# Substitutions in a minibinder against dephospho-CoA kinase

The starting design is an 81-residue helical minibinder that lies across several helices and loops of its target, dephospho-CoA kinase from Piscirickettsiaceae. All structures and binding outcomes here are computational estimates, and none has been measured.

Target sequence: MPTVIALTGGLASGKSTVARYLKEKGYPVFSADEAAREVVAPGEPAWAALRESFGADYFHADGSLDRARLRERVFRDPQARARLEAMTHPAIRTWLQTRIDATDAPVVFVEIPLLVESGRPPFVDQVWVIDCPKALQRARAQARGLDTETIDAILAAQTTRDARKAVADAIISTDSDWKATRQQVDNLLKNLQQTAAP

Starting binder: DDDDDDERTRRLLRLMRLFHFFFPDSPAVRELPEAGLSVYFPGYSRRTVRAQARAYVAALARSDDPEIQRVRREIRELLRR

Predicted structure:
Amino acid sequence: MPTVIALTGGLASGKSTVARYLKEKGYPVFSADEAAREVVAPGEPAWAALRESFGADYFHADGSLDRARLRERVFRDPQARARLEAMTHPAIRTWLQTRIDATDAPVVFVEIPLLVESGRPPFVDQVWVIDCPKALQRARAQARGLDTETIDAILAAQTTRDARKAVADAIISTDSDWKATRQQVDNLLKNLQQTAAP
Amino acid sequence: DDDDDDERTRRLLRLMRLFHFFFPDSPAVRELPEAGLSVYFPGYSRRTVRAQARAYVAALARSDDPEIQRVRREIRELLRR
Repeated sequence: MPTVIALTGGLASGKSTVARYLKEKGYPVFSADEAAREVVAPGEPAWAALRESFGADYFHADGSLDRARLRERVFRDPQARARLEAMTHPAIRTWLQTRIDATDAPVVFVEIPLLVESGRPPFVDQVWVIDCPKALQRARAQARGLDTETIDAILAAQTTRDARKAVADAIISTDSDWKATRQQVDNLLKNLQQTAAP
Repeated sequence: DDDDDDERTRRLLRLMRLFHFFFPDSPAVRELPEAGLSVYFPGYSRRTVRAQARAYVAALARSDDPEIQRVRREIRELLRR
């Protein structure tokens, strides 16, 4: 079984940049957003369940889900909403667990943005916190095009830097340049390889 | 009362989950971490769900898509209750 490391961090902390770097180095990195896209591909169990429940009229000729047509039905019909959620939500969790269990790598990473707010999952062995000062969070979010109201609302929905640090097994600071961040990641990876290899 | 609050919380969570299912390419999706709300941690607190829902309302305010605005309005209505 691989060591499961959760990546967490606040708005615009650099979590996705670190996650991308880990993928580039060849580590498996999974997320629920990725799973949500993949669980409805033709041939997947959730795809088959959707086809059985909603019928062929909600699928294109190539087998792909007619997302626009299903969306129209689902937003008009609360029972259809409940059925769709019941089929897709458990499939996402199963997809993630299956991918983790099937990996040959000694380490896997999982992005869990609200880890502290929701509690550490039992399957997580280590928590790596991607951290930066709130002023940088705001500046980076603004550069992405978010307005002040949106930034305030997202930050208010998230826990504090201190609360994240309190549960962290490792802290990766992104308040300097990428080279400094990368060095921190490389050092942590080196320590994992030495500890996990025996 | 608790039963009504639990039902409103479930409806908010469902809308946020469905939003990510139907609008995965929306710029707002990249900044709203509902994946952590829905996949790993069933039974999110009412406070966490409502805080995320408020972030959705803010993030979706500028969308030109009338279907997204319909979803946004429903979230706002549930938050008022």

From the binder's first helix, Leu18, Phe21 and Phe22 cover a hydrophobic patch that includes target Val40, Leu70, Val74 and Leu84. Binder Tyr40 and Phe41 reach another around target Ile112, while helix 4 rests against target Ala153 and Ile154. Salt bridges flank these patches.

Each round modifies the reference, meaning the best design so far.

## Round 1: Pro33 to Leu, Leu37 to Ala, Phe41 to Asp, Pro42 to Gly

Q: What follows from changing helix 3 and its flanking loops?

A: Computed binding goes down. Asp41 loses phenylalanine's contacts with target Ile112, Leu115 and Pro121, Leu33 leaves target Pro113, and the binder shifts. A carboxylate probably suits this nonpolar patch poorly, though its effect is not isolated.

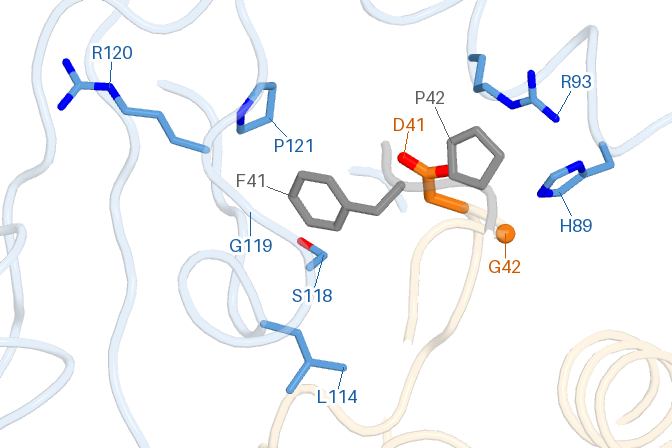
Phe41 to Asp and Pro42 to Gly near target Ser118 and Pro121, with old side chains gray, new ones orange and target residues blue. In every panel, a dashed line is a polar contact in that particular model; the discussion ignores those that don't recur across predictions.

## Round 2: Phe22 to Lys, Pro24 to Ser, Tyr40 to His, Arg54 to Met

Q: How does this more polar set fare?

A: It is predicted to be severely damaging. No reliable placement emerges, so the new contacts are unknown. One plausible cause is putting a charge where Phe22 meets target Leu70, Val74 and Leu84.

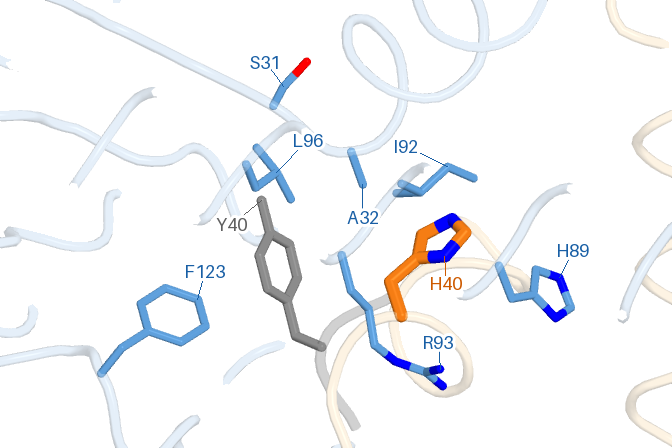
Tyr40 to His, with target His89, Ile92 and Leu96.

## Round 3: Glu34 to Gln, Phe41 to Leu

Q: What do these loop substitutions do?

A: They are predicted to be tolerated. Gln34, like glutamate, only grazes target Asp33. Leu41 gives up the ring's packing around target Ile112, suggesting that this packing is dispensable here.

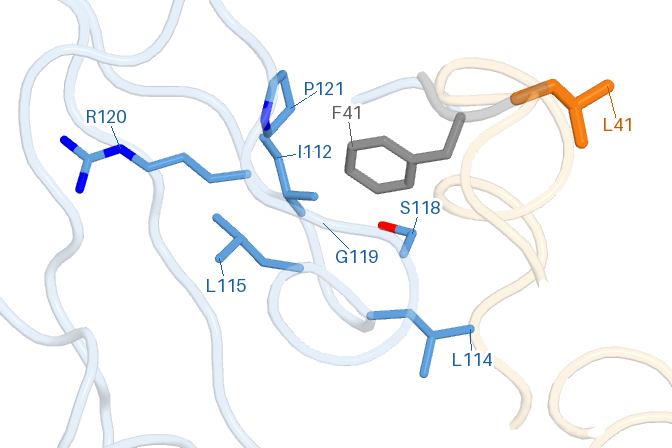
Phe41 to Leu near target Ile112, Leu115 and Pro121.

## Round 4: Pro33 to Ala, Leu37 to Gln, Tyr44 to Leu, Leu60 to Met

Q: How does the design respond to these mid-chain changes?

A: Computed binding holds level, although the binder moves. Ala33 lets go of target Pro113 and Gln37 picks it up, perhaps compensating. Leu44 lies against target Glu117 and Ser118.

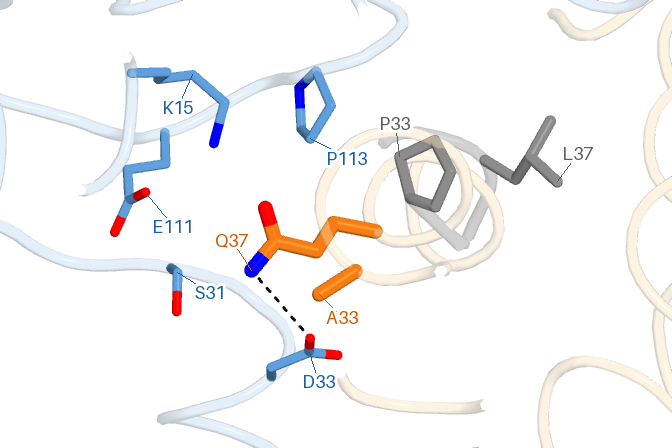
Leu37 to Gln and Pro33 to Ala near target Asp33 and Pro113, with the old binder overlaid on the new pose.

## Round 5: Phe21 to Thr, Phe23 to Tyr

Q: What comes of adding hydroxyls around the end of helix 1?

A: Expected affinity is about the same. Thr21 loses hydrophobic contact with target Val40, Leu65 and Leu84 but makes a backbone hydrogen bond to target Arg67. Tyr23 keeps its packing and adds a hydrogen bond to target Arg71, which may offset the loss.

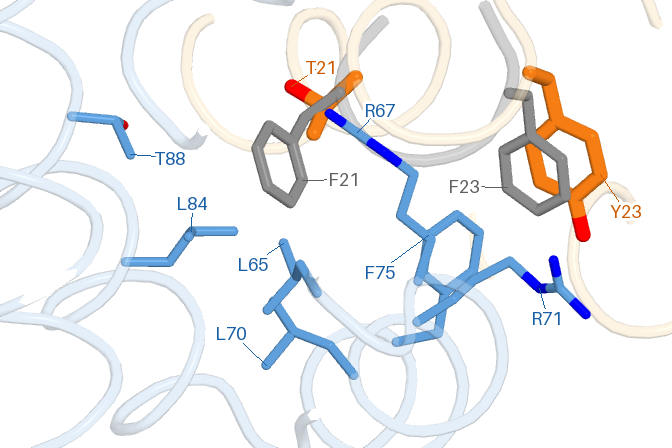
Phe21 to Thr and Phe23 to Tyr beside target Arg67, Arg71 and Phe75.

## Round 6: Ala35 to Gly, Leu37 to Val

Q: What happens with smaller residues in helix 3?

A: A weaker binder is expected. Gly35 loses contact with target Ala32 and Asp33, while Val37 meets target Ile92. Both new residues favor helices less, which may contribute.

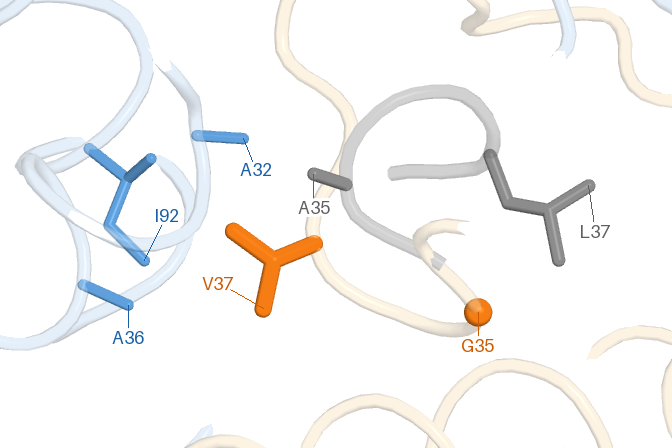
Leu37 to Val and Ala35 to Gly near target Ala32 and Ile92, with the old binder overlaid on the new pose.

## Round 7: Glu31 to Leu, Glu34 to Leu, Tyr40 to His, Thr48 to Asn

Q: How does this less acidic design compare?

A: Computed binding is essentially unchanged. Leu31 forfeits the salt bridge to target Arg144, while Leu34 gains packing against target Ala32 and Asp33. His40 trades tyrosine's hydrophobic partners for target Arg93 and a hydrogen bond to target His89, so gains and losses may balance.

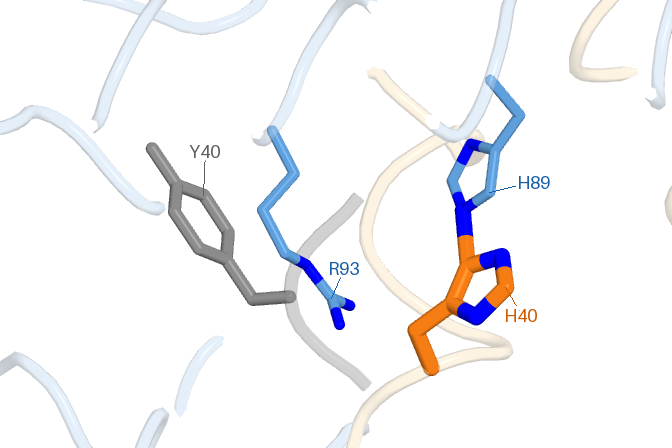
Tyr40 to His beside target His89 and Arg93, with the old binder overlaid on the new pose.

## Round 8: Tyr44 to Leu, Arg62 to His

Q: What about the loops on either side of helix 4?

A: The pair is predicted to be tolerated, perhaps because both positions keep their partners. Leu44 still touches target Ser118, and His62 replaces the salt bridge to target Asp147 with a hydrogen bond.

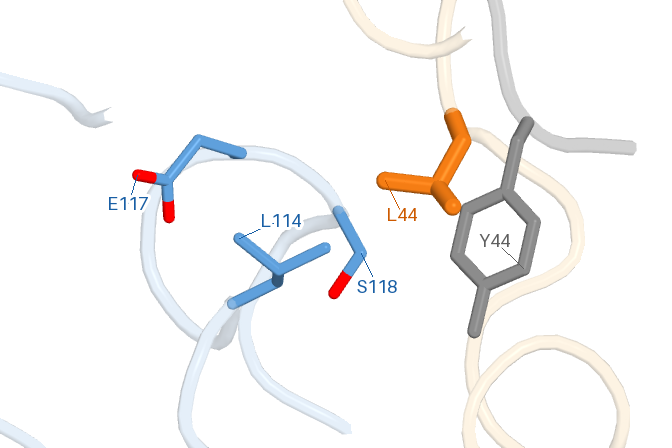
Tyr44 to Leu near target Leu114, Glu117 and Ser118.

## Round 9: Phe21 to Leu, Leu32 to His, Arg62 to Leu, Glu74 to Gln

Q: What is the effect of these scattered substitutions?

A: They are expected to reduce affinity greatly. Salt bridges to target Asp147 and Arg81 vanish, position 32 moves from target Ile154 to Leu146, and the pose changes. Leu21 retains part of the ring's packing. The losses may be cumulative.

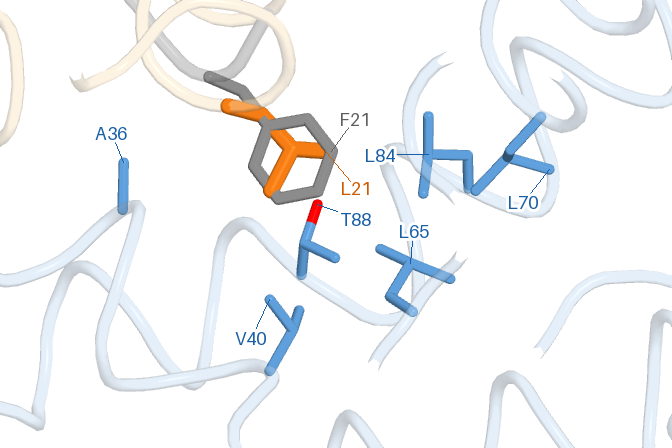
Phe21 to Leu among target Val40, Leu65 and Leu84.

## Round 10: Ser38 to His, Tyr40 to Met, Tyr44 to Thr, Ala55 to Trp

Q: How does reshaping the stretch from helix 3 to helix 4 turn out?

A: Computed binding falls sharply. Position 38 loses its backbone hydrogen bond to target His89, and Met40 lacks tyrosine's contacts with target Ile112 and Phe123. Trp55 reaches target Leu114, but its bulk may disturb helix 4, whose hydrogen bond to target Thr150 disappears.

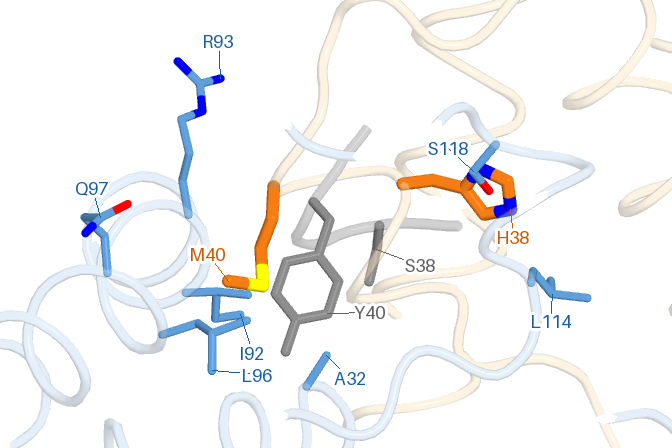
Tyr40 to Met and Ser38 to His with target Arg93, Leu96 and Leu114.

## Round 11: Leu32 to Ser, Glu67 to Gln

Q: What do neutral polar residues do in this loop and in helix 5?

A: The result is expected to be a weaker binder. Ser32 no longer reaches target Ile154, and Gln67 holds target Arg71 by a hydrogen bond instead of a salt bridge. Either could matter. The starting design remains the reference.

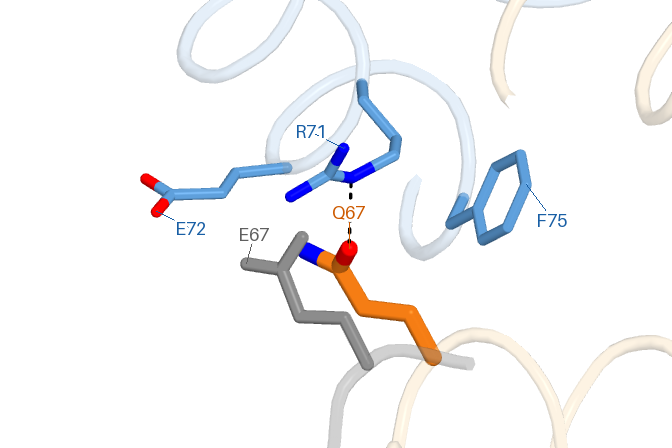
Glu67 to Gln beside target Arg71, Glu72 and Phe75.

## Round 12: Tyr44 to Phe, Ala58 to Val

Q: How do these more hydrophobic side chains fare?

A: Computed binding goes up, and both enter the reference. Phe44 stays against target Ser118. On helix 4, Val58 loses a backbone hydrogen bond to target Thr150 but extends its packing to target Ala153. The added nonpolar contact may help, though neither substitution is tested alone. Elsewhere, binder Tyr40 leaves target Val110 and Ile112.

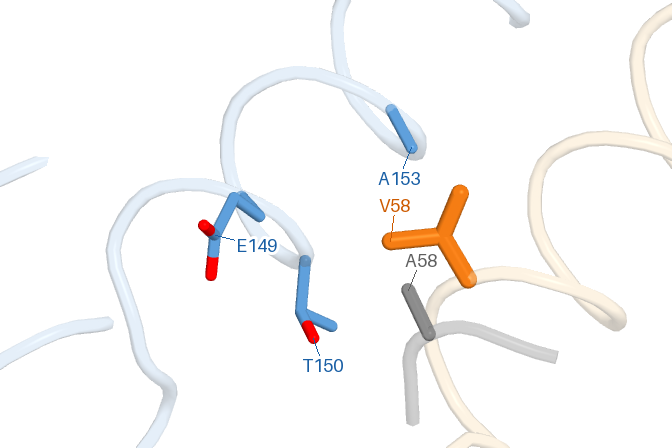
Ala58 to Val with target Glu149, Thr150 and Ala153.

## Round 13: Phe23 to Ala, Glu31 to Asp, Tyr40 to Phe, Ala55 to Leu

Q: What results from enlarging position 55 while trimming the others?

A: The set is predicted to be highly damaging. Ala23 loses target Arg71 and Phe75, and Asp31 keeps its salt bridge but loses target Leu146. Phe40 gains hydrophobic partners, while Leu55 slips from target Ala153 toward Ala157, again suggesting limited room there.

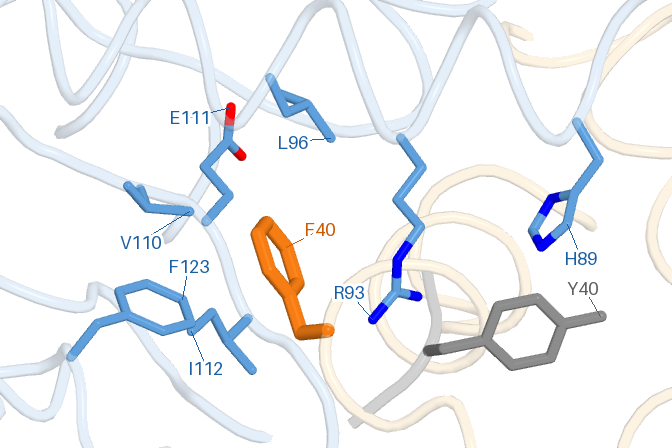
Tyr40 to Phe among target Leu96, Val110 and Phe123.

## Round 14: Leu15 to Thr, Leu32 to Ile, Gln52 to Tyr, Ala59 to Thr

Q: What do beta-branched residues and a new ring bring?

A: A much weaker binder is expected. Ile32 loses target Ile154, and neighboring binder Pro33 comes off target Pro113 and Leu114, so the loop may be sensitive to side-chain shape. Tyr52 touches target Ala157 but lacks glutamine's hydrogen bond to its backbone.

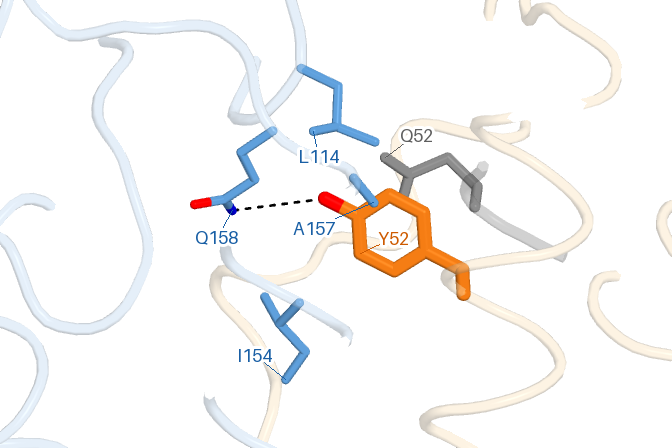
Gln52 to Tyr near target Leu114 and Ala157.

## Round 15: Leu18 to Phe, Gln52 to Met, Asp64 to Pro, Glu74 to Val

Q: How does this less polar combination compare?

A: It is expected to enhance affinity and becomes the reference. In helix 1, position 18 moves from target Arg81 to Arg71 and Phe75, a plausible site for an aromatic ring. Met52 keeps target Leu114 without the hydrogen bond to target Ala157, Val74 drops the salt bridge to target Arg81, and Pro64 makes no lasting contact. Binder Arg70 now pairs with target Glu72, and binder Pro33 takes over target Ile154 from Leu32. No single substitution can take the credit.

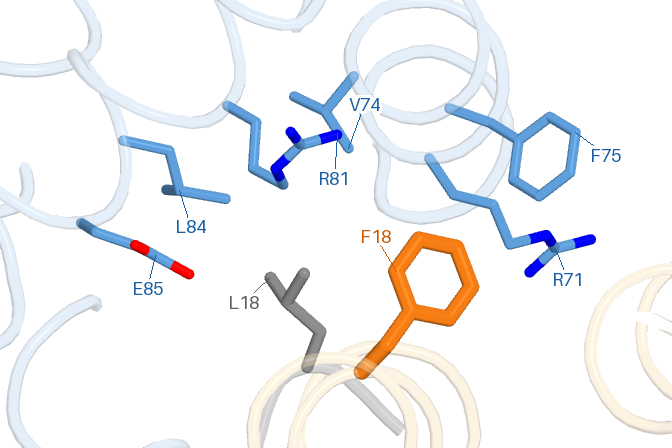
Leu18 to Phe beside target Arg71, Phe75 and Arg81.

## Round 16: Tyr40 to Leu, Phe41 to Arg, Val58 to Pro, Glu77 to Arg

Q: What happens when adjacent aromatics change along with helices 4 and 5?

A: Computed binding drops steeply. Leu40 loses target Leu96, and Arg41 hydrogen-bonds to target Ser118 but leaves target Ile112 and Phe123. Pro58 loses target Ala153. Charge in a nonpolar patch and proline in a helix are both likely liabilities.

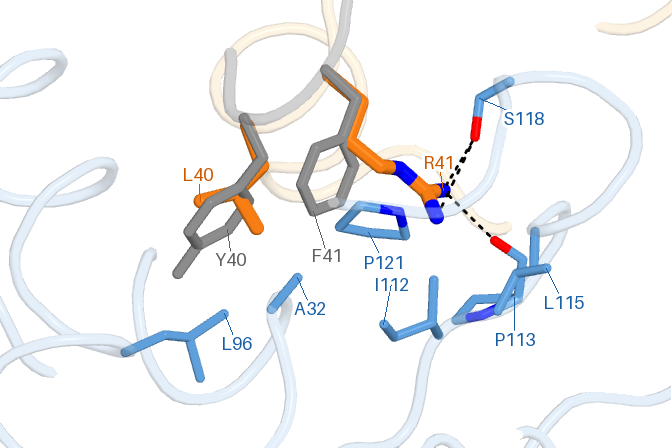
Tyr40 to Leu and Phe41 to Arg with target Leu96, Ile112 and Ser118.

## Round 17: Phe21 to Ile, Val39 to Ser

Q: What do smaller side chains in helices 1 and 3 do?

A: They are expected to reduce affinity. Ile21 exchanges target Val40, Leu65 and Leu84 for Thr88, and Ser39 loses target Ile92. Since a similar loss at position 21 is tolerated in round 5, the missing ring may not be the whole explanation.

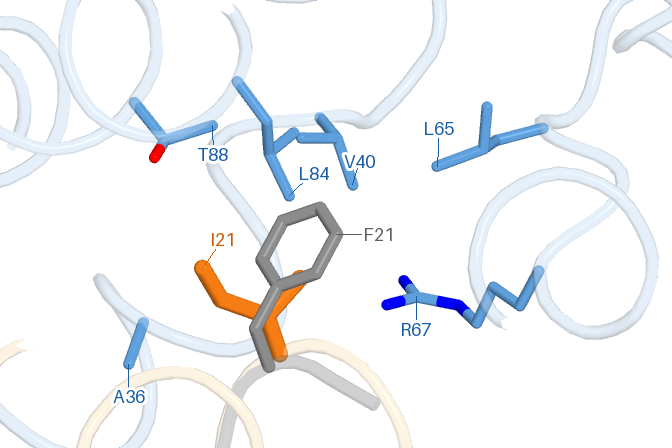
Phe21 to Ile near target Val40, Leu84 and Thr88.

## Round 18: Asp25 to Lys, Glu34 to Met, Ala55 to Pro, Arg62 to Lys

Q: How do altered loop charges and a proline in helix 4 fare?

A: They are predicted to be damaging. Lys25 breaks the salt bridge to target Arg37, and Met34 leaves target Asp33. Pro55 keeps alanine's contacts and adds target Ala157, but may distort its helix.

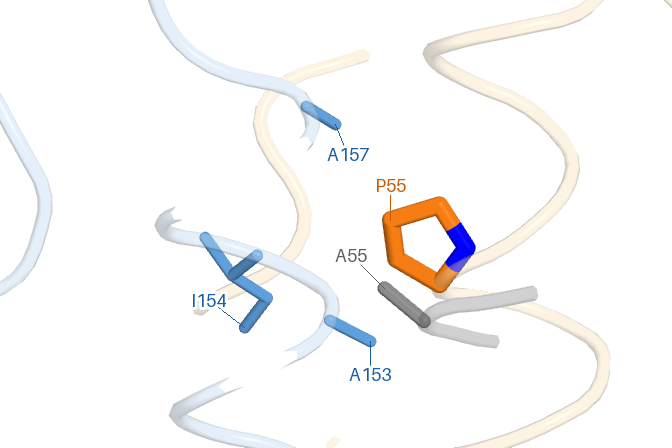
Ala55 to Pro with target Ala153, Ile154 and Ala157.

## The design with Leu18 to Phe, Tyr44 to Phe, Gln52 to Met, Ala58 to Val, Asp64 to Pro and Glu74 to Val

The best design combines rounds 12 and 15 and is expected to be a far stronger binder than the start.

Final binder: DDDDDDERTRRLLRLMRFFHFFFPDSPAVRELPEAGLSVYFPGFSRRTVRAMARAYVVALARSPDPEIQRVRRVIRELLRR

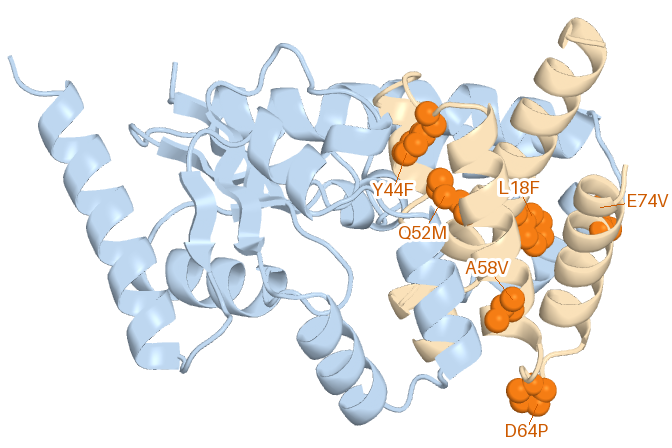
The final complex, with the target pale blue, the binder pale orange and side chains that differ from the start as orange spheres.

## What this target wants from a binder

The predictions favor aromatic residues at binder positions 18 and 21 to 23, covering the patch around target Arg71, Phe75 and Leu84. They also favor Val39, Tyr40, Phe41 and Phe44 across target Ile92, Leu96, Ile112 and Leu114. On helix 4, they favor Met52 against target Leu114, with compact Ala55 and Val58 against target Ala153. Binder Asp25, Glu31 and Arg70 complement the charges of target Arg37, Arg144 and Glu72.

The predictions disfavor designs that put charge at binder position 22 or 41, place bulk at 55, introduce proline into helix 4 or replace Leu32. Because every round combines substitutions, these preferences remain inferences about individual positions.